Target, an AraC-type arabinose-binding/dimerisation domain-containing protein from the Microgenomates group: MKYKYSAKEAKKINKHGIDLTVYPTNIKSANVVYVSLEKGHFQEFLDKKSWYIYYIIEGKGTFFLNGEKVEVQPTDILAIPPKTRIHYFGKMKMVLTTTPAFNPKNEEHIRFINESEASSK

Starting nanobody: EVQLVESGGGLVQAGGFLRLSCELRGSSFSTDGVAWFRQAPGKEREFVAGMYSSASYAEFVKGRFTISRDNAKSTVYLQMSSLKPEDTAIYFCARSDEGYWFYFPENYKYWGRGTQVTVSS

Backbone model:
């Protein structure tokens, strides 16, 4: 039984302004991803099936959840139910848990976000 | 059942560009879940770019490659620019059926034979 996955096994992915560190755990009930960003996630999206649970490690930022502005700081948790439109700005490091585990078939692209929105918000 | 046929590889000088094509042949298939991987001699296959609801890219190719698709032709493209000798590899397209971890090759069921890209300095 393999319990430990090290950073050298992970894949580094850039997605709409954020950097993801994705581990090959292959667990269907949940997925955990390290997220780092300097300015924002420049896509608004939703997941049809999964809860998105963000734990804020460092920095601060603003999430927009179905248009509702939610400011976050270290040690905060956001628990976001399925079918919630999500985008966010800030310089942050976070842990994202998706349950059930992220499946790209369930992700819906809503719109791209202009980077100037981060400056004005 | 599905056949994936890559084309467009070749020899190119550093700083040059290539466009790779991946045609899905056989039954009618959506281009959802199609990704590009590459394999340099003596190395494992690594994720380059993938197409689901939107594009995702490996961190090492950020800003240099663009994935796109033409569903009417059942074809996915990889536009490569600013090519470096380190990009020399066999490039494969692959399609996931129901994968949860589309960044990892073990989650892909259908693979092309690959097309060689060689970047000279």
């Amino acid at each position: 039984m393999k319990y430990k996955y090290s950073a050298k096994e992970a894949k580094k992915i850039n997605k709409h302004g954020i950097d993801l560190t994705v581990y090959p755990t292959n667990i269907k009930s949940a997925n955990v991803v390290y997220v780092s960003l300097e300015k924002g996630h420049f896509q608004e999206f939703l997941d049809k099936k999964s809860w998105y649970i963000y734990y804020i490690i460092e920095g601060k930022g603003t999430f927009f959840l179905n248009g509702e502005k939610v400011e976050v700081q270290p040690t905060d948790i956001l628990a976001i139910p399925p079918k919630t439109r999500i985008h966010y700005f800030g310089k942050m490091k976070m842990v994202l848990t998706t349950t059930p585990a992220f499946n790209p078939k369930n992700e819906e692209h809503i719109r791209f976000i202009n980077e100037s929105e981060a400056s004005s918000k | 059942e599905v056949q994936l046929v890559e084309s467009g590889g070749g020899l190119v000088q550093a700083g040059g560009f290539l466009r790779l094509s991946c045609e899905l042949r056989g039954s009618s298939f959506s281009t959802d879940g199609v990704a590009w991987f590459r394999q340099a001699p003596g190395k494992e296959r690594e994720f380059v770019a993938g197409m689901y609801s939107s594009a995702s890219y490996a961190e090492f190719v950020k800003g240099r490659f663009t994935i796109s698709r033409d569903n009417a032709k059942s074809t996915v493209y990889l536009q490569m620019s600013s090519l470096k000798p380190e990009d020399t590899a066999i490039y494969f397209c692959a399609r996931s059926d129901e994968g949860y971890w589309f960044y990892f090759p073990e989650n892909y069921k259908y693979w092309g034979r690959g097309t060689q890209v060689t970047v000279s300095s």

The site combined target strands with neighbouring loops and a short helix. Binder Tyr57 and Glu59 paired backbone to backbone with target Asn14 and Lys12, while binder Ser53 and Ser54 supplied further hydrogen bonds. In CDR3, an aromatic run from Tyr100 to Phe104 spread across target residues including Ile13, Val22, Lys28 and Pro104. All structures and outcomes here are computed predictions, untested by experiment.

The first step tried binder glycine 99 to glutamine and phenylalanine 104 to valine against the target: probably a large impairment. Phe104 had rested against target Lys11, Val22, Tyr23 and Pro24, while Gly99 only grazed target Asn103 and Pro104. The variant had no reliable placement. Valine may have covered too little surface, or the loop may have needed glycine's flexibility.

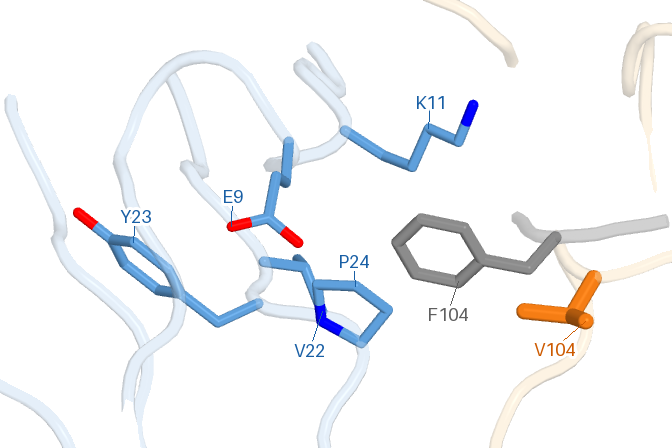
Phenylalanine 104 to valine, with the old side chain gray, the new one orange, and target residues including Lys11, Val22, Tyr23 and Pro24 blue. Dashes in these pictures mark polar contacts in a single prediction; only those that persist from model to model count as bonds in the text.

Swapping tyrosine 52 to serine and tyrosine 103 to phenylalanine produced far looser predicted binding than the current lead, still the starting design. Binder Tyr52 had leaned on target Pro104, and binder Tyr103 on target Lys11, Ile13 and Val22. No convincing complex emerged, so the lost ring and the lost hydroxyl both remained suspects.

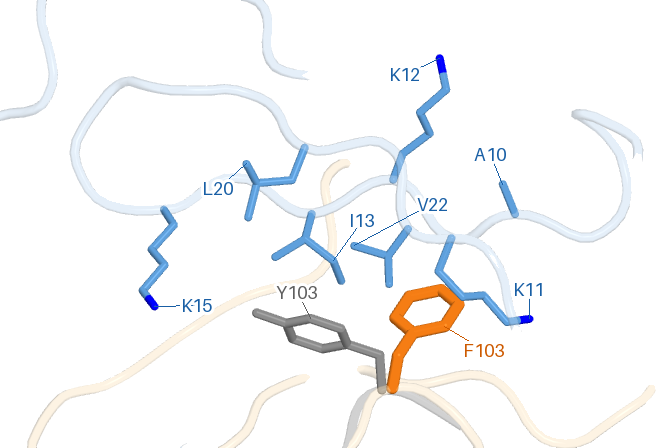
Tyrosine 103 to phenylalanine, overlaid on the earlier pose, near target Lys11, Ile13 and Val22.

As a result of tyrosine 57 to asparagine and phenylalanine 104 to tyrosine, predicted affinity fell sharply. The binder's position became uncertain. Asparagine could in principle have kept the backbone bond to target Asn14, but it favors strands less than tyrosine does. Alternatively, the new hydroxyl may have fitted poorly near target Val22 and Pro24.

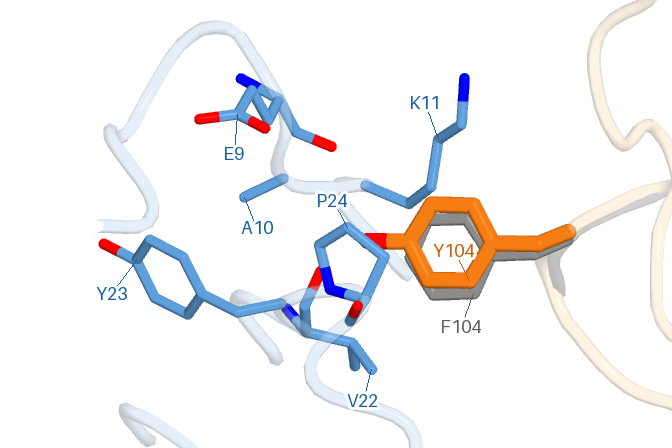
Phenylalanine 104 to tyrosine, overlaid on the earlier pose, near target Lys11, Val22 and Pro24.

In the variant with tyrosine 52 to arginine and tyrosine 103 to phenylalanine, modelled recognition of the target was much poorer. There was no dependable pose to inspect. Arginine brought positive charge toward target Pro104 and its neighbour Lys105, a possible mismatch, but the hydroxyl removed from binder position 103 could equally explain both this result and the second step.

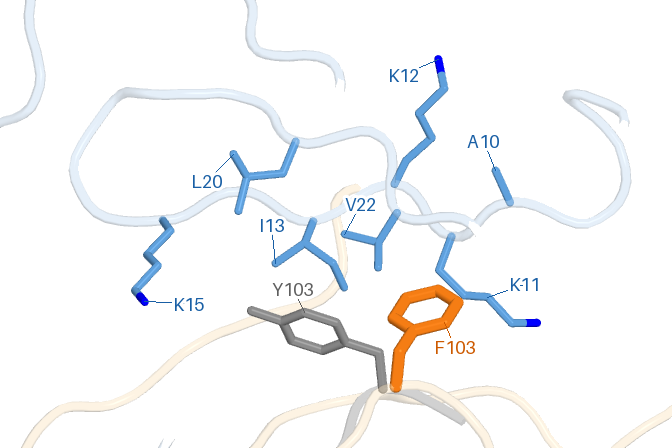
Tyrosine 103 to phenylalanine, overlaid on the earlier pose, beside target Lys11, Ile13 and Lys15.

With tyrosine 52 to leucine and serine 56 to alanine, the complex was expected to form far less readily. Binder Ser56 had only brushed target Ile13, Asn14 and Lys15, and the variant could not be placed confidently. Leucine perhaps made a poor substitute for a flat ring against target Pro104, though the swaps were not separated.

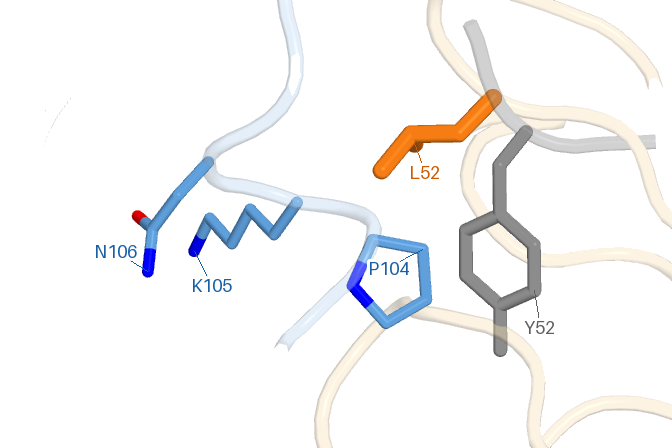
Tyrosine 52 to leucine beside target Pro104, Lys105 and Asn106.

Next came threonine 31 to lysine and serine 56 to aspartate: probably a large improvement. Where serine had hardly touched, Asp56 packed against target Lys15 and formed a salt bridge with it. Binder position 31 had no stable contact before or after.

Elsewhere, binder Glu98 gained a salt bridge to target Lys28, and binder Trp101 traded target Val22 for Thr25 and Ile27. Binder Ser53 lost its hydrogen bond to target Glu107, and the two chains' Phe102 residues parted. Charge pairing plausibly helped on this lysine-rich surface, but neither swap was isolated. Both went into the current lead.

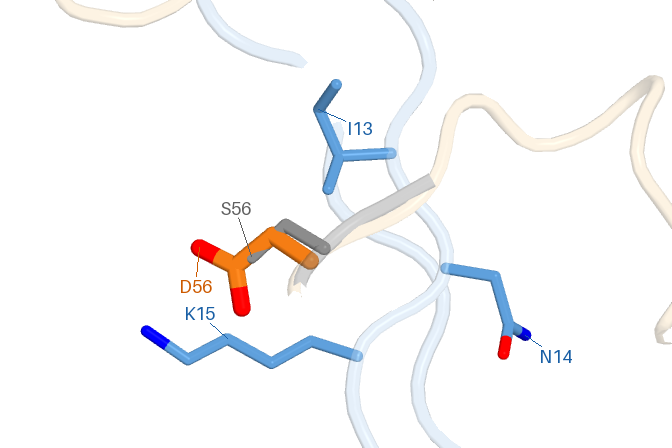
Serine 56 to aspartate beside target Ile13, Asn14 and Lys15.

Compared with that lead, tyrosine 103 to aspartate and asparagine 107 to arginine produced much looser computed binding. No trustworthy pose remained. Binder Asn107 had merely skimmed target Asn26, so the likelier cause was replacing the ring on target Ile13 and Val22 with a small charged group that is costly to bury.

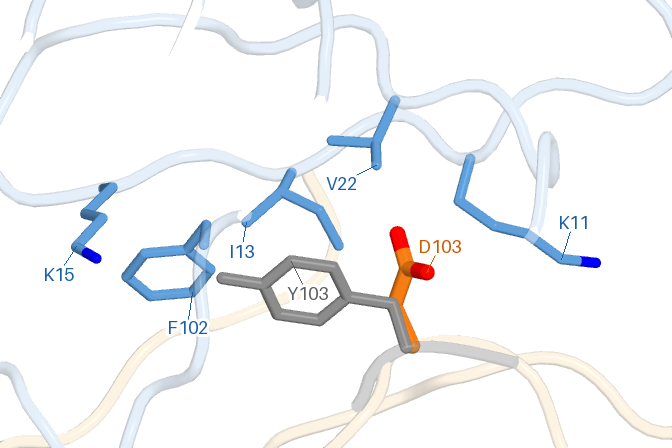
Tyrosine 103 to aspartate, overlaid on the earlier pose, near target Lys11, Ile13 and Val22.

Following aspartate 56 to serine and tyrosine 108 to tryptophan, predicted affinity increased. The restored serine still lay against target Lys15, without the salt bridge, and binder Lys62 picked up packing on target Asn14. Neither residue at binder position 108 touched the target steadily, so the contacts did not readily explain the gain. Tryptophan may have supported the CDR3 loop, and the salt bridge was apparently dispensable here. This became the current lead, carrying Lys31 and Trp108.

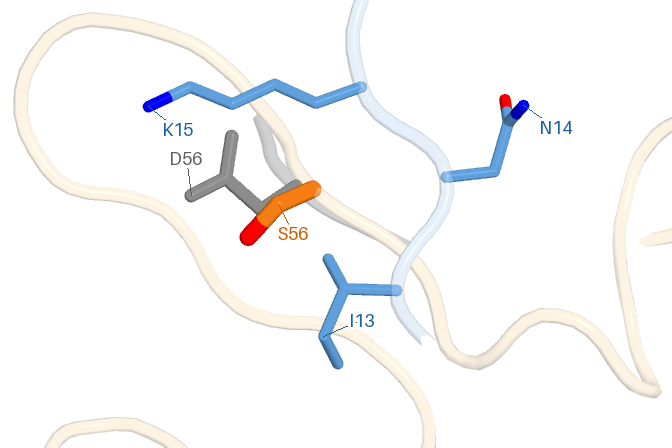
Aspartate 56 to serine beside target Ile13, Asn14 and Lys15.

In the serine 54 to asparagine and tyrosine 57 to threonine variant, predicted recognition was far poorer. Yet Asn54 kept the hydrogen bonds to target His16 and Gln43, and Thr57 kept the backbone pairing with target Asn14. The contacts left the drop unexplained, a reminder that keeping the same partners does not guarantee an equally good fit.

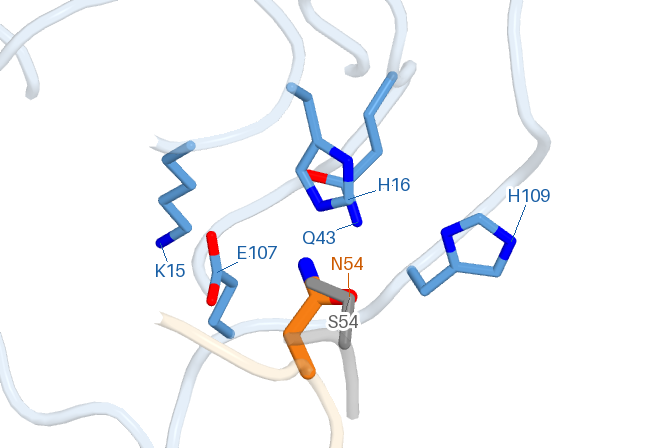
Serine 54 to asparagine among target His16, Gln43, Glu107 and His109.

When the binder underwent serine 54 to leucine and alanine 58 to tryptophan, its complex was predicted to form much less readily. Leu54 packed against target Gln43 and His109 but gave up serine's hydrogen bonds. Ala58 had scarcely reached the target, whereas Trp58 met target Lys11, as did binder Phe47. Binder Glu98 lost a backbone hydrogen bond to target Asn103. The added packing seemingly failed to repay the lost polar contacts.

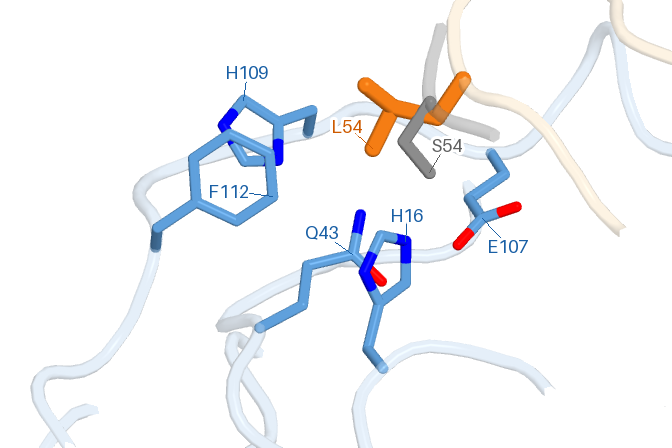
Serine 54 to leucine among target His16, Gln43 and His109.

The following step paired tyrosine 52 to leucine with phenylalanine 102 to tryptophan: probably a large impairment. Both new side chains still touched target Pro104, and Leu52 also retained target Lys105. However, binder Lys62, Glu98 and Trp101 lost their respective contacts with target Asn14, Asn103 and Thr25. Reshaping the pair around the proline may have shifted the wider interface.

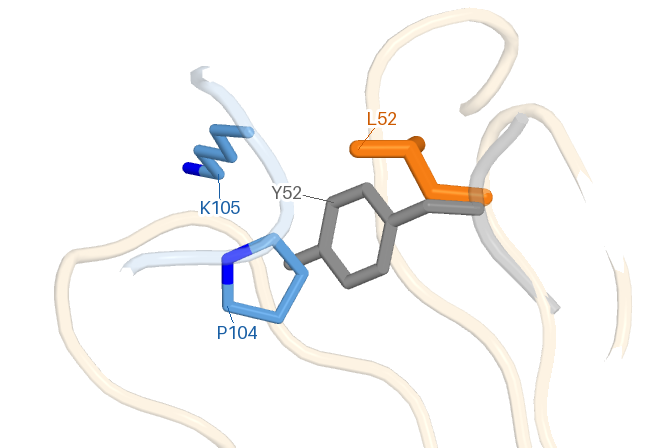
Tyrosine 52 to leucine beside target Pro104 and Lys105.

Swapping aspartate 97 to glutamate and tryptophan 101 to proline gave far looser modelled binding than the current lead. Glu97 preserved a backbone hydrogen bond to target Lys105. Trp101 had covered target Pro24 through Ile27 and hydrogen-bonded to Asn26 in that loop, whereas proline only packed on Asn26. Binder Tyr100 also left target Lys28, and binder Lys62 left target Asn14. Losing the broad indole while constraining the backbone was the likelier cause.

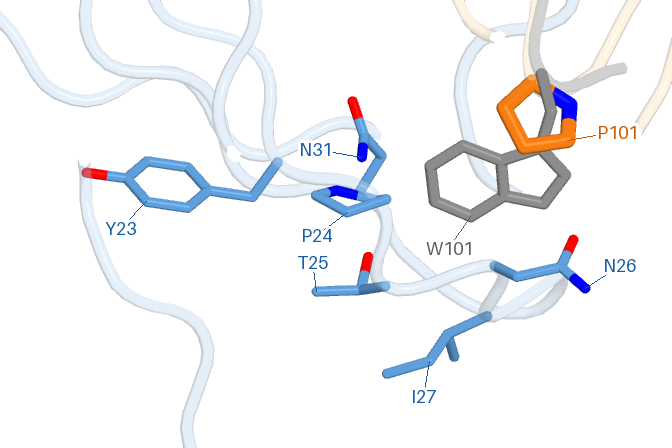
Tryptophan 101 to proline beside target Pro24, Thr25, Asn26 and Ile27.

As a result of serine 54 to arginine and tyrosine 103 to glutamine, computed affinity dropped steeply. The variant found no clear binding position. Arginine may have been too long for serine's place by target His16 and Gln43, while glutamine offered little nonpolar surface to target Ile13 and Val22.

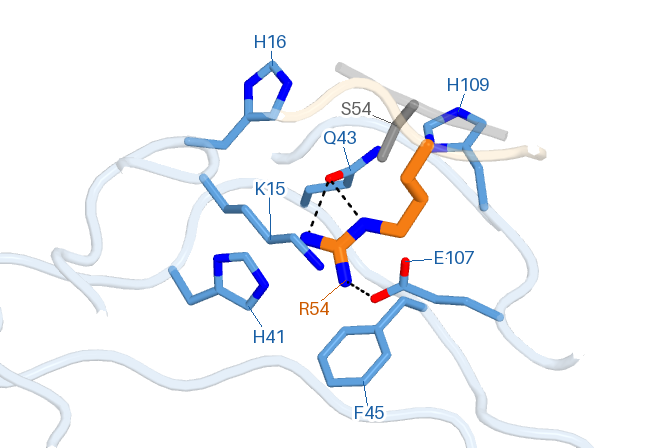
Serine 54 to arginine among target His16, Gln43, Glu107 and His109.

In the variant combining serine 56 to asparagine with glutamate 98 to tryptophan, recognition was predicted to be much poorer. Ser56 had contacted target Lys15, and Glu98 had made the backbone bond to target Asn103. Without a credible pose the cause stayed open, although exchanging an acid for a bulky ring near target lysines could have contributed.

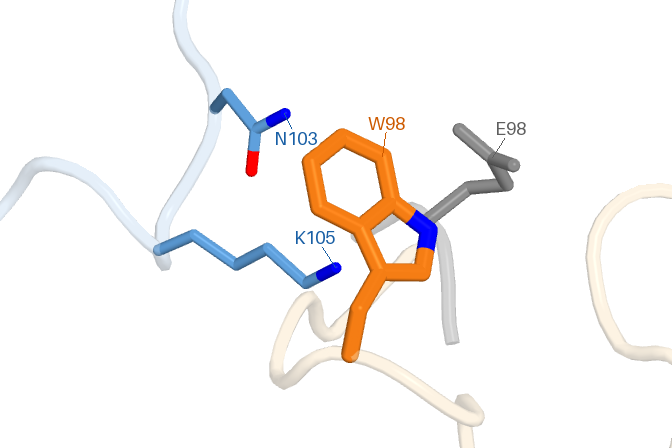
Glutamate 98 to tryptophan, overlaid on the earlier pose, near target Asn103 and Lys105.

With glutamate 98 to aspartate and phenylalanine 102 to methionine, the complex was expected to form more readily. Asp98 kept the backbone bond to target Asn103 and Met102 stayed on target Pro104, while binder Ser56 stopped packing against target Lys15. No new contact accounted for the gain. A shorter acid or a more pliable hydrophobic side chain may simply have fitted better. Both swaps joined the current lead.

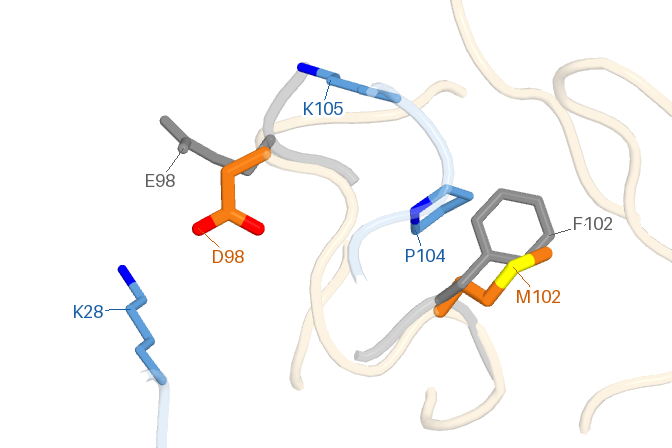
Glutamate 98 to aspartate and phenylalanine 102 to methionine near target Lys28, Pro104 and Lys105.

Then came aspartate 98 to arginine and tyrosine 100 to aspartate: probably a large impairment. Arg98 retained the backbone bond to target Asn103. Asp100 formed a salt bridge with target Lys28 but surrendered tyrosine's packing on target Lys28, Ala101 and Asn103, and binder Lys62 slipped off target Asn14. The charge pair may have been worth less than the ring, or nearby target lysines may have repelled the arginine.

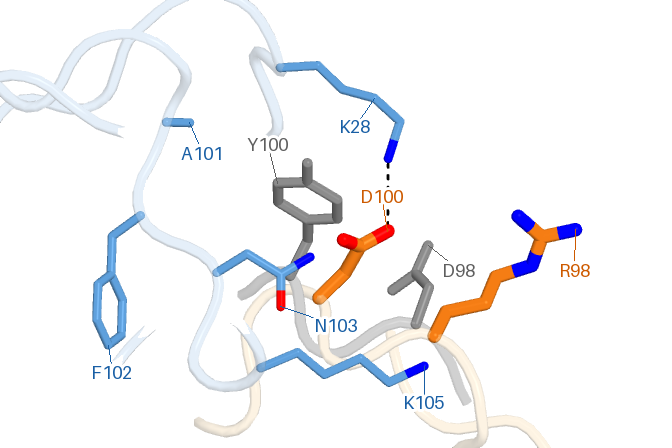
Tyrosine 100 to aspartate and aspartate 98 to arginine near target Lys28, Ala101, Asn103 and Lys105.

The best design overall, predicted to bind far better than the start, carried threonine 31 to lysine, glutamate 98 to aspartate, phenylalanine 102 to methionine and tyrosine 108 to tryptophan. Its interface was modelled with confidence.

Its sequence: EVQLVESGGGLVQAGGFLRLSCELRGSSFSKDGVAWFRQAPGKEREFVAGMYSSASYAEFVKGRFTISRDNAKSTVYLQMSSLKPEDTAIYFCARSDDGYWMYFPENWKYWGRGTQVTVSS

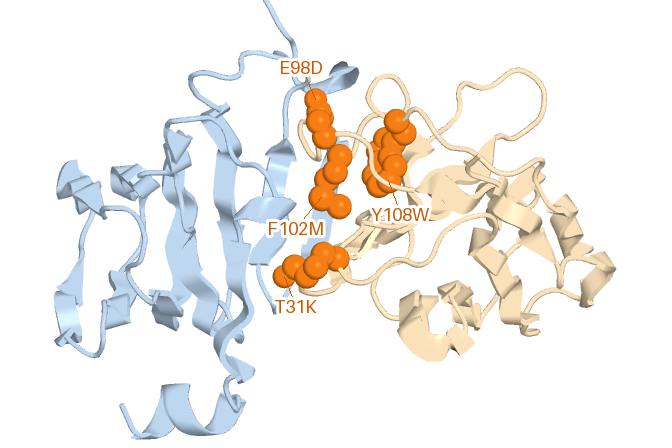
The whole final complex, with the target pale blue, the binder pale orange and side chains that differ from the start as orange spheres.

For this target, the predictions favored broad aromatic coverage from CDR3: Tyr100 against target Lys28, Ala101 and Asn103, Trp101 on the target loop around Asn26, and Tyr103 and Phe104 around target Lys11 and Val22. Against target Pro104, they favored binder Tyr52 alongside Met102, the latter introduced together with a short acid at binder position 98. In CDR2, they favored a small hydrogen-bonding serine at 54, facing target His16 and Gln43, with Tyr57 and Glu59 pairing along the target strand. Binder Lys31 and Trp108 belonged to the preferred combination without steady target contacts.

The changes to avoid, by these predictions, were enlarging binder Ser54, replacing the rings at binder positions 52, 57, 100, 101, 103 or 104, and putting a bulky or positive residue at 98. Because swaps came in pairs, each of those preferences remains an inference. Salt bridges to the target's lysines were an unreliable guide, appearing in both better and worse designs, so the safer modelled choice was to preserve the aromatic packing and the existing hydrogen bonds.